A binder at this site had to cover a greasy strip of helical surface while accommodating the acidic and basic side chains crowded around it. Burying nonpolar surface is generally favourable, but burying a charge without a partner is costly. The target was a thioredoxin-like fold domain-containing protein from an unclassified Sulfurospirillum, and the binder was a nanobody. All structures and outcomes described here came from computation, and no affinity was measured.

Target sequence: MYVLKLFLRVAFVFFISSHTVFAQNYELKCVAEKALKEKKLLLISVVSENCYFCKKMDKDVFSNKRVIKKIHKQYERIAIIAGVESIPNFLHVEAYPTNFLIDPKTFNIIDEYVGYIGAKDFLELLDMVYKLEMSHKNVEND

Starting nanobody sequence: QVQLQESGGGLVQAGGSLRLSCAASGSISDSDLMGWYRQAPGKQREFVAISGDSLSRYAGSVKGRFTISRDNAKNTVYLQMNSLEPEDTAVYYCNVITDDNQYWGQGTQVTVSA

Folding the sequences together gives this model.
């Protein structure tokens, strides 16, 4: 009885974990395809629970109207809560928050910022990376 | 709309320095990107450096040796190139990137002799 209950709990956790990984991988692929169609990049924010600087960025940066508009125009954003969700294998995360700027076609990391960054500097980073990346793709026509 | 004119290219010995200038005509805001690309014979044009309002980015091959700066009152971007190597030999192109368009200069030749 106790051993059977433990086996069922382990099997259930494994099944849920497998479905969570599949759903996350499908979501990332769908968001990347949308970004490609709309000529946008990916923004992946990796955070953790009870992270002071993660909450500070949410308050100071991701709720800022200029940042929201910039992201909506140039990026498709996904936020990942480490420990609750699986972090994709191609992302190497050593601290929270970490924001990755990613090519939706190749999943190459174009840039990353570790830790807190204020709204003004984040806006400039987002805009510079987007414009530089899009200009590189247009150089081939010259 | 925006026209770009590079200057400051030339012949220099390895280990030497050059300063490139690019003057832009037309409307450019402080948030528009100004920078430099280069193209060696038989190679693709490659990124060198770019400057925004307060941030700058460099190609790994030039970081620590090249410094980008700009004078927004003159609509001019500069590239200070130190510790030049023969591999830096290329035509250097000024580049401006706005929200809607990208503009290029005619290029200036930099030749670094061994």

Residues were numbered sequentially along each chain, without an antibody numbering scheme. In the starting model, the nanobody's Leu33 (CDR1), Phe47 (framework), Ile50 and Leu55 (both CDR2) covered the strip formed by target Leu125, Met128 and Leu132. CDR2 also gripped target Glu124 and Asp111, while CDR3 met target Lys131 and Ser135. Each mutant was built on and compared with the baseline, the best design up to that point.

The I97R mutant was predicted to bind about as well as the baseline. In CDR3, Ile97 had rested against target Lys131. Arginine kept that contact and hydrogen-bonded to the Lys131 backbone and to target Ser135, but the nanobody's framework Tyr37 lost its own bond to Ser135. The gains and the loss may have cancelled.

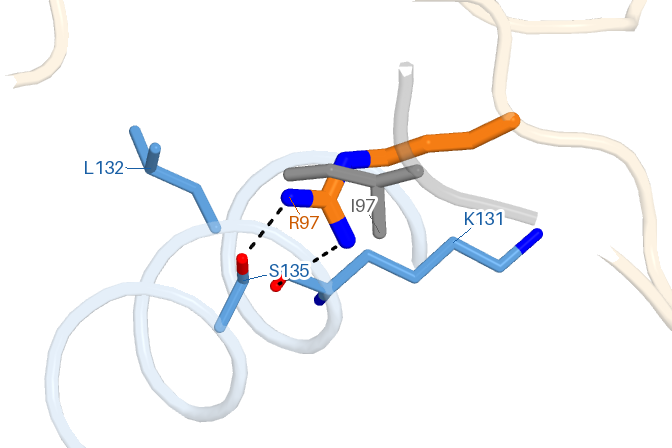
I97R near target Lys131, Leu132 and Ser135, with the old side chain in gray, the new one in orange and target residues in blue. Throughout, dashed lines are the polar contacts of just the one model drawn; the description keeps to bonds found in a majority of the models.

Predicted affinity after L33I stood below that of the baseline. Both isomers lay against target Met128 and Lys131, so the contacts did not explain the drop. Isoleucine branches closer to the backbone and may have fitted this part of CDR1 less comfortably.

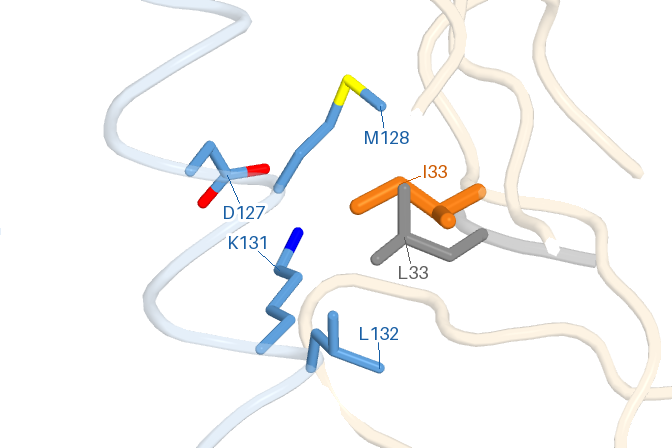
L33I near target Asp127, Met128, Lys131 and Leu132.

The computed effect of Q102N on binding was neutral. The shorter amide in CDR3 still hydrogen-bonded to target Ser135. The bond from nanobody Tyr37 to that serine disappeared again, at little apparent cost.

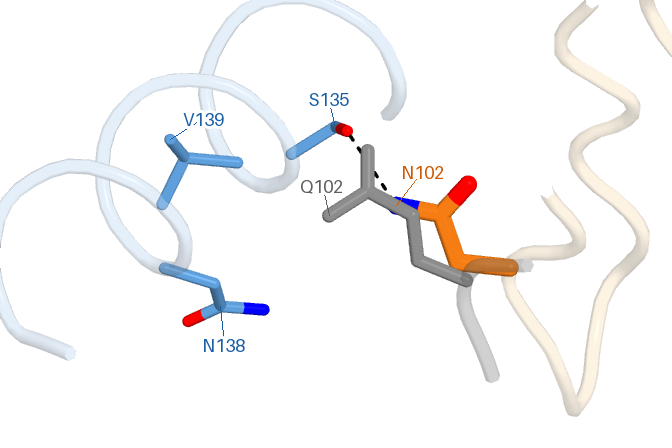
Q102N near target Ser135, Asn138 and Val139.

In the S31A mutant, the modelled interaction with the target was preserved. Serine and alanine alike only grazed target Asp127 and Lys131, suggesting that this CDR1 hydroxyl contributed little. Elsewhere, nanobody Arg57 gained contact with target Leu132.

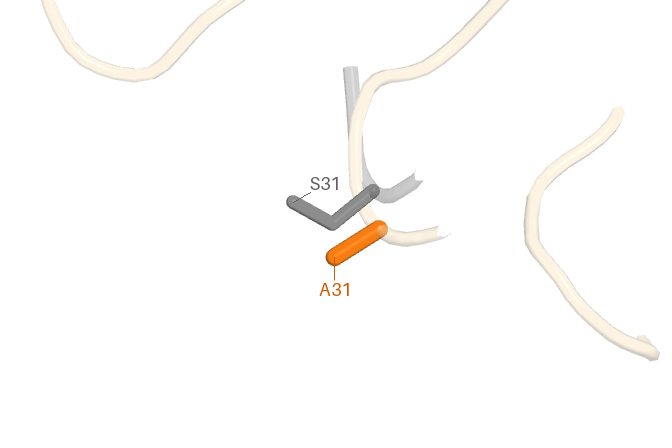
S31A, with no target residue close enough to be drawn.

L55F appeared to leave predicted affinity higher, and it became the baseline. Leu55 had lain across target Glu124, Leu125 and Met128. Phenylalanine retained these contacts and the backbone hydrogen bond to Glu124, and extended to target Asp121. The broader ring probably covered more of the helix, outweighing the loss of nanobody Arg57's contact with Met128 and a closer approach of nanobody Asp53 to the like-charged Glu124.

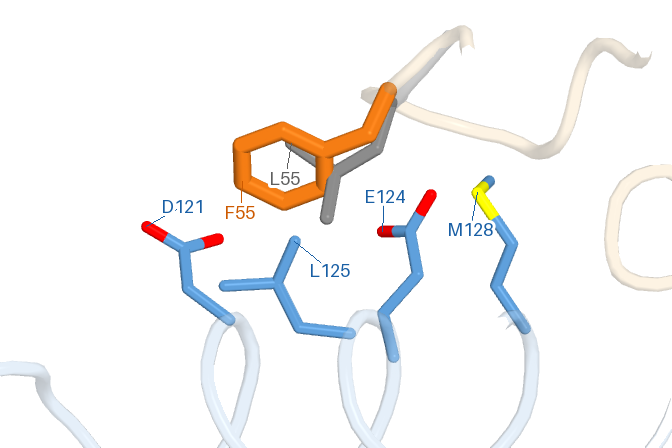
L55F near target Asp121, Glu124, Leu125 and Met128.

The T98F mutant was expected to bind far less tightly than the baseline. Thr98 in CDR3 had only brushed target Lys131, and the mutant could not be placed reliably on the target. So slight a contact did not account for the loss, although a bulky ring may have disturbed the loop's shape.

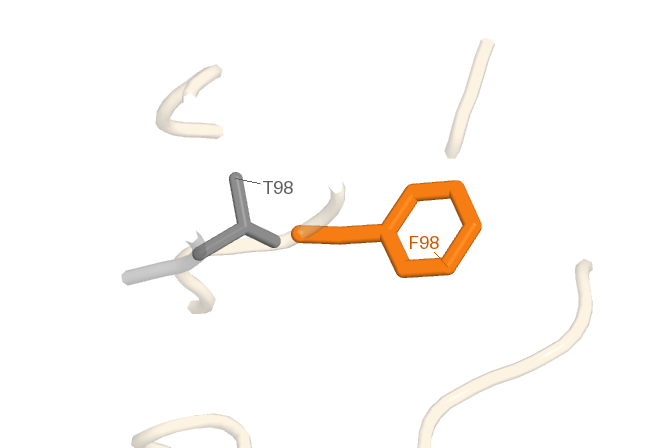
T98F laid onto the earlier design's pose, with no target residue close enough to be drawn.

Computed affinity after R57G fell far below that of the baseline. Arg57 in CDR2 had formed a salt bridge with target Asp111, hydrogen-bonded to the backbone of target Ile110 and leaned on target Leu132. With glycine, no dependable binding geometry emerged. Arginine's charged tip and long aliphatic stem probably made it an anchor spanning the target's strand and helix.

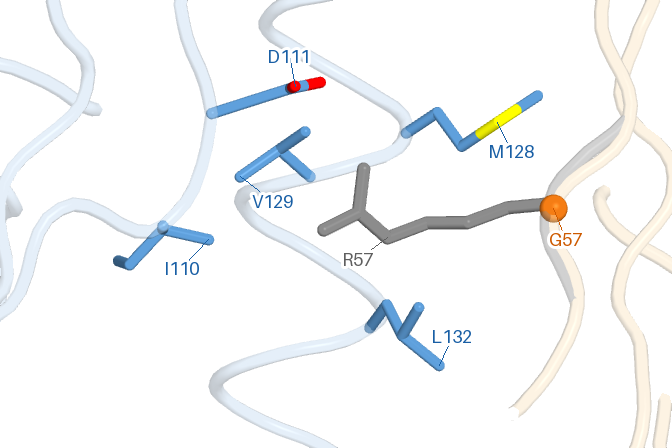
R57G laid onto the earlier design's pose, near target Ile110, Asp111, Met128, Val129 and Leu132.

The predicted effect of G52P was strongly negative. Gly52 had made only glancing contact with target Glu124 and Met128, and the proline mutant's position on the target was uncertain. Proline adds bulk and restricts the backbone, either of which could have upset the adjoining CDR2 residues that held Glu124.

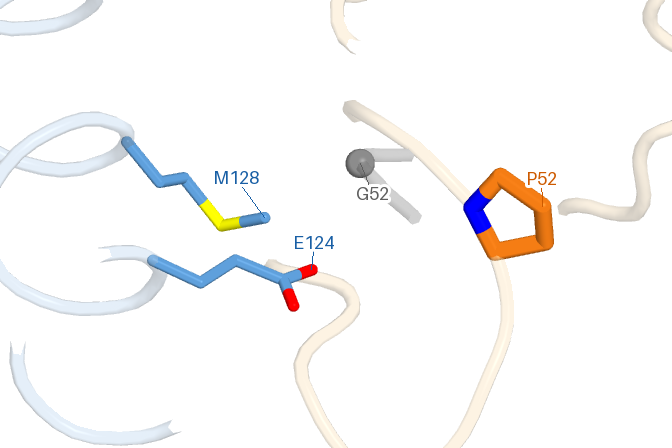
G52P laid onto the earlier design's pose, near target Glu124 and Met128.

In the D53R+F55R mutant, the computed interaction was weakened. Arg55 formed a salt bridge with target Asp121 but lacked phenylalanine's contact with target Met128. At position 53, arginine removed the repulsion with target Glu124, yet gave up the backbone hydrogen bond to it and approached the positive target Lys120. Nanobody Ser31 and Ile97 gained contacts with target Lys131 and Ser135, respectively. Either CDR2 mutation could have caused the decline.

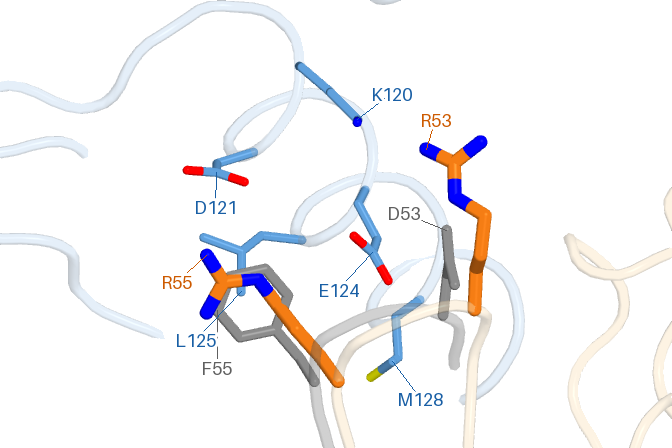
D53R+F55R near target Lys120, Asp121, Glu124, Leu125 and Met128.

D53S seemed to leave predicted affinity where it was. Serine kept the backbone hydrogen bond to target Glu124 and replaced the charge repulsion with a side-chain hydrogen bond. This brought no clear gain, so the repulsion had perhaps cost little. The baseline kept Asp53.

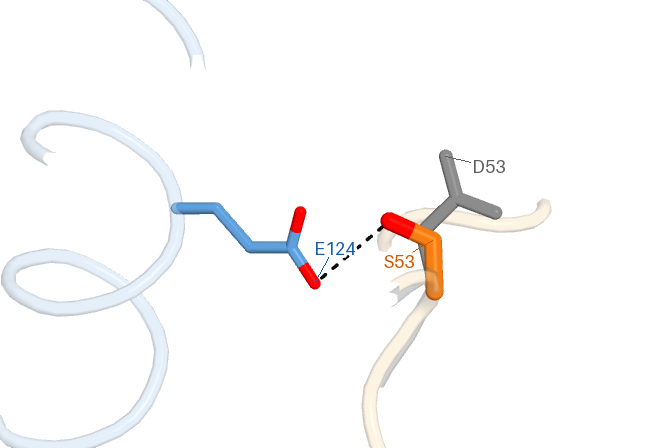
D53S near target Glu124.

The S31L+T98S mutant was predicted to bind less tightly than the baseline. Leu31 remained at the fringe of target Asp127 and Lys131, while Ser98 lost threonine's faint touch on Lys131. The neighbouring nanobody Asp99 lost both its salt bridge to Lys131 and its unfavourable proximity to Asp127. CDR3 may have shifted, but the two mutations could not be judged separately.

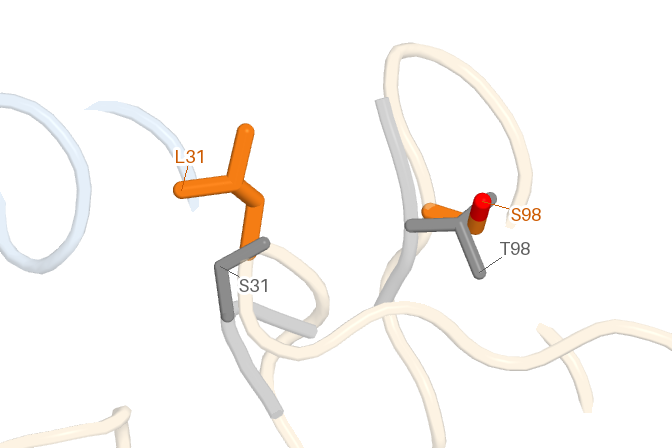
S31L+T98S, with no target residue close enough to be drawn.

Modelled affinity after I50L+S54R rose above that of the baseline, and both mutations were carried forward. Leu50 kept isoleucine's contact with target Met128 but not with Leu132. Arg54 retained the backbone hydrogen bond to target Glu124 and traded serine's side-chain bond for a salt bridge with target Asp121, while lying against the like-charged target Lys120. The salt bridge was a plausible source of the gain, although neither mutation was tested alone.

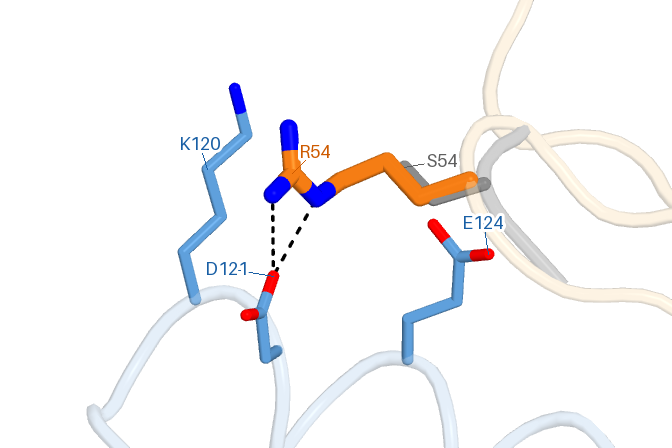
S54R near target Lys120, Asp121 and Glu124.

The predicted effect of F55H was neutral, and Phe55 was retained. In this baseline the phenyl ring lay over target Asp121, Glu124 and Leu125. Histidine covered the same residues, kept the backbone bond to Glu124 and added a hydrogen bond to Asp121. A flat ring thus seemed to suit this partly acidic patch even when it was polar.

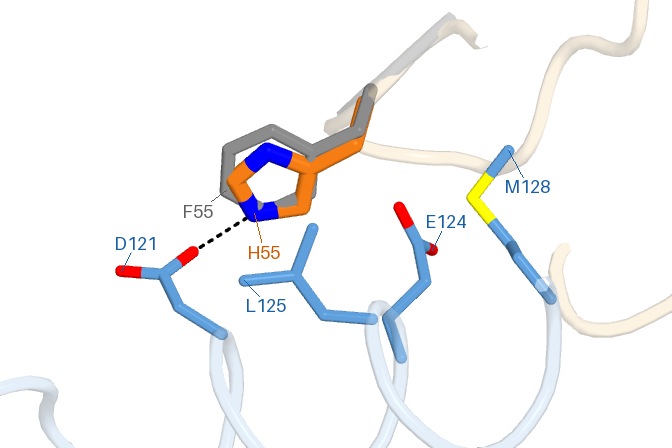
F55H near target Asp121, Glu124, Leu125 and Met128.

In the R54N+R57N mutant, the modelled interaction was greatly weakened, and no trustworthy complex was obtained. Nanobody Arg54 and Arg57 had paired with target Asp121 and Asp111, respectively, and Arg57 had also rested on target Met128. Asparagine offers neither their charge nor their reach. Given the glycine result, losing Arg57 may have been enough, leaving the contribution of Arg54 unresolved.

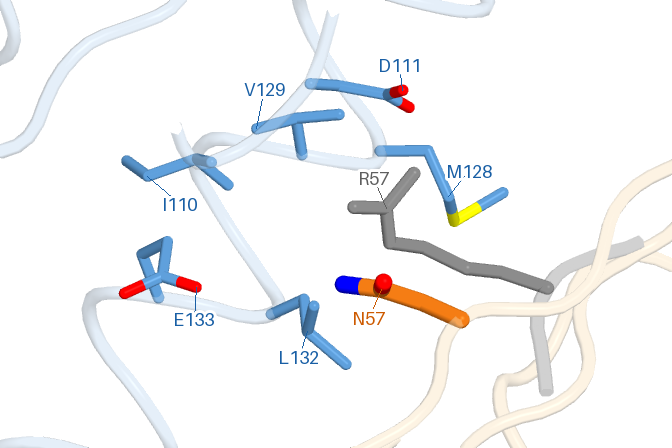
R57N near target Ile110, Asp111, Met128, Val129, Leu132 and Glu133.

G52M appeared to leave predicted affinity much lower. Glycine had again just skimmed target Glu124 and Met128, and the mutant had no well-defined placement. Since flexible methionine fared as poorly as rigid proline, this position probably lacked room for a sizeable side chain or needed a backbone conformation peculiar to glycine.

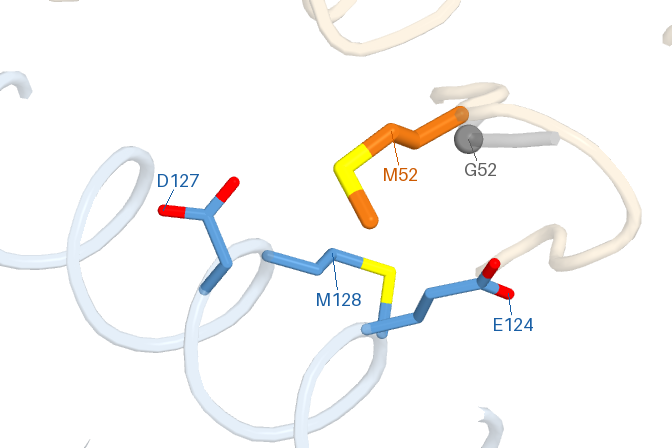
G52M near target Glu124, Asp127 and Met128.

The I97Y mutant was expected to bind more tightly than the baseline, which it replaced. Tyrosine kept isoleucine's contact with target Lys131 and hydrogen-bonded to target Ser135, while nanobody Tyr37 lost its bond there. Arginine had made a similar exchange without benefit, so the advantage may have come from laying a ring along the lysine's aliphatic stem, or from adjustments elsewhere. Nanobody Leu33 reached target Asp127, Leu50 reached target Leu132, and Asp53 formed a salt bridge with target Lys120. Nanobody Asp99 lost both its pairing with Lys131 and its repulsion with Asp127.

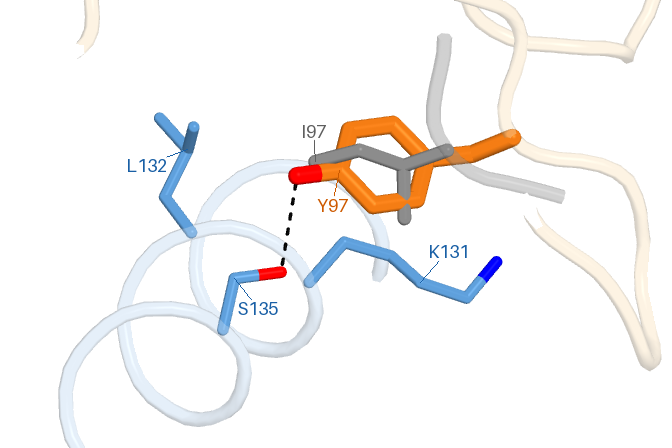
I97Y near target Lys131, Leu132 and Ser135.

Predicted affinity after L33Y+T98D stood below that of the baseline. Tyr33 kept leucine's contacts, extended to target Glu124 and hydrogen-bonded to target Asp127. Asp98, however, lost the backbone hydrogen bond that Thr98 now made to target Lys131, and formed no salt bridge in its place. Nanobody Asp53 parted from target Lys120 and Arg57 from target Met128, whereas Arg54 and Tyr97 gained contact with target Glu124 and Leu132, respectively. The larger residue at position 33 may have displaced its neighbours, but either mutation could have been responsible.

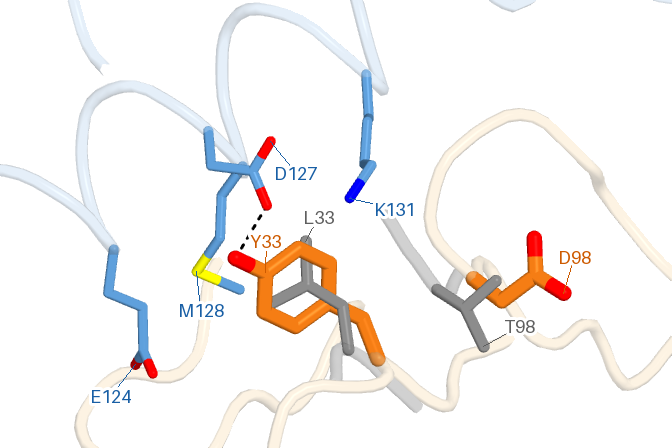
L33Y+T98D near target Glu124, Asp127, Met128 and Lys131.

The computed effect of F55L+Y97I, which restored two starting residues, was negative. Leu55 no longer reached target Asp121, and Ile97 could not hydrogen-bond to target Ser135. The nanobody also lost the contacts of Leu33 with target Asp127, Asp53 with target Lys120 and Thr98 with target Lys131. The return of its Asp99 salt bridge to Lys131, along with the repulsion from Asp127, evidently did not compensate. This agreed with the earlier predicted benefit of each ring on its own.

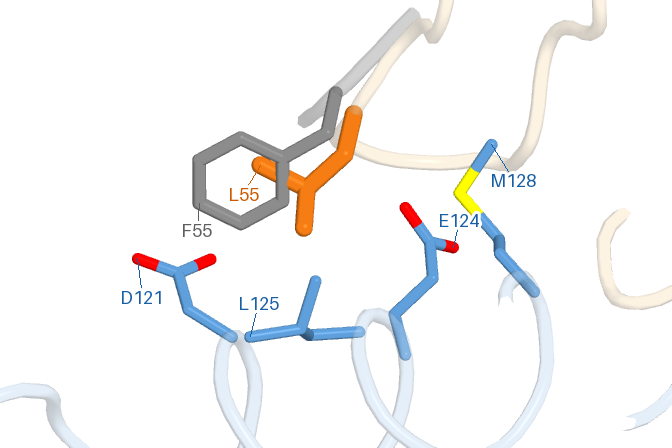
F55L near target Asp121, Glu124, Leu125 and Met128.

The best design overall was I50L+S54R+L55F+I97Y. Its interface was modelled with confidence, and it was predicted to bind far better than the starting nanobody.

Final nanobody sequence: QVQLQESGGGLVQAGGSLRLSCAASGSISDSDLMGWYRQAPGKQREFVALSGDRFSRYAGSVKGRFTISRDNAKNTVYLQMNSLEPEDTAVYYCNVYTDDNQYWGQGTQVTVSA

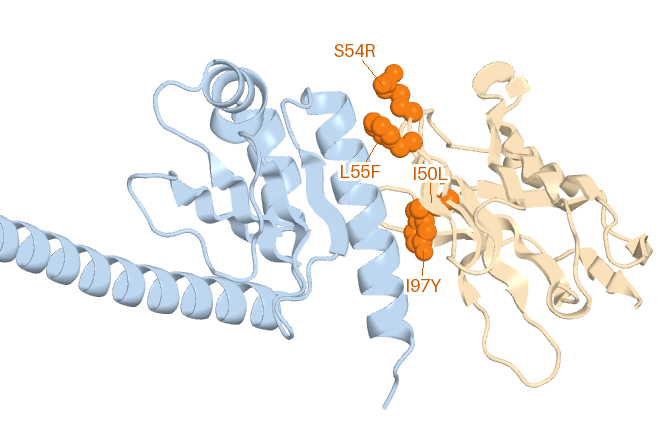
The whole final complex, with the target in pale blue, the nanobody in pale orange and side chains that differ from the start as orange spheres.

For this target, the predictions favoured nonpolar cover over Met128 and Leu132, supplied by nanobody Leu33, Phe47 and Leu50, with long or flat side chains around it. In CDR2, they favoured arginine at 57 to reach target Asp111, glycine at 52, backbone hydrogen bonds from positions 53 to 55 to target Glu124, and phenylalanine or histidine at 55 over target Asp121, Glu124 and Leu125. Arg54, paired with Asp121, was supported only together with Leu50, and position 53 accepted aspartate or serine. In CDR3, they favoured tyrosine at 97 against target Lys131 and Ser135, with threonine kept at 98. Conservative changes at 31 and 102 mattered little. The changes to avoid were removal of Arg57, a sizeable side chain at 52, phenylalanine at 98 and isoleucine at 33. An added hydrogen bond or salt bridge was not in itself enough to raise predicted affinity.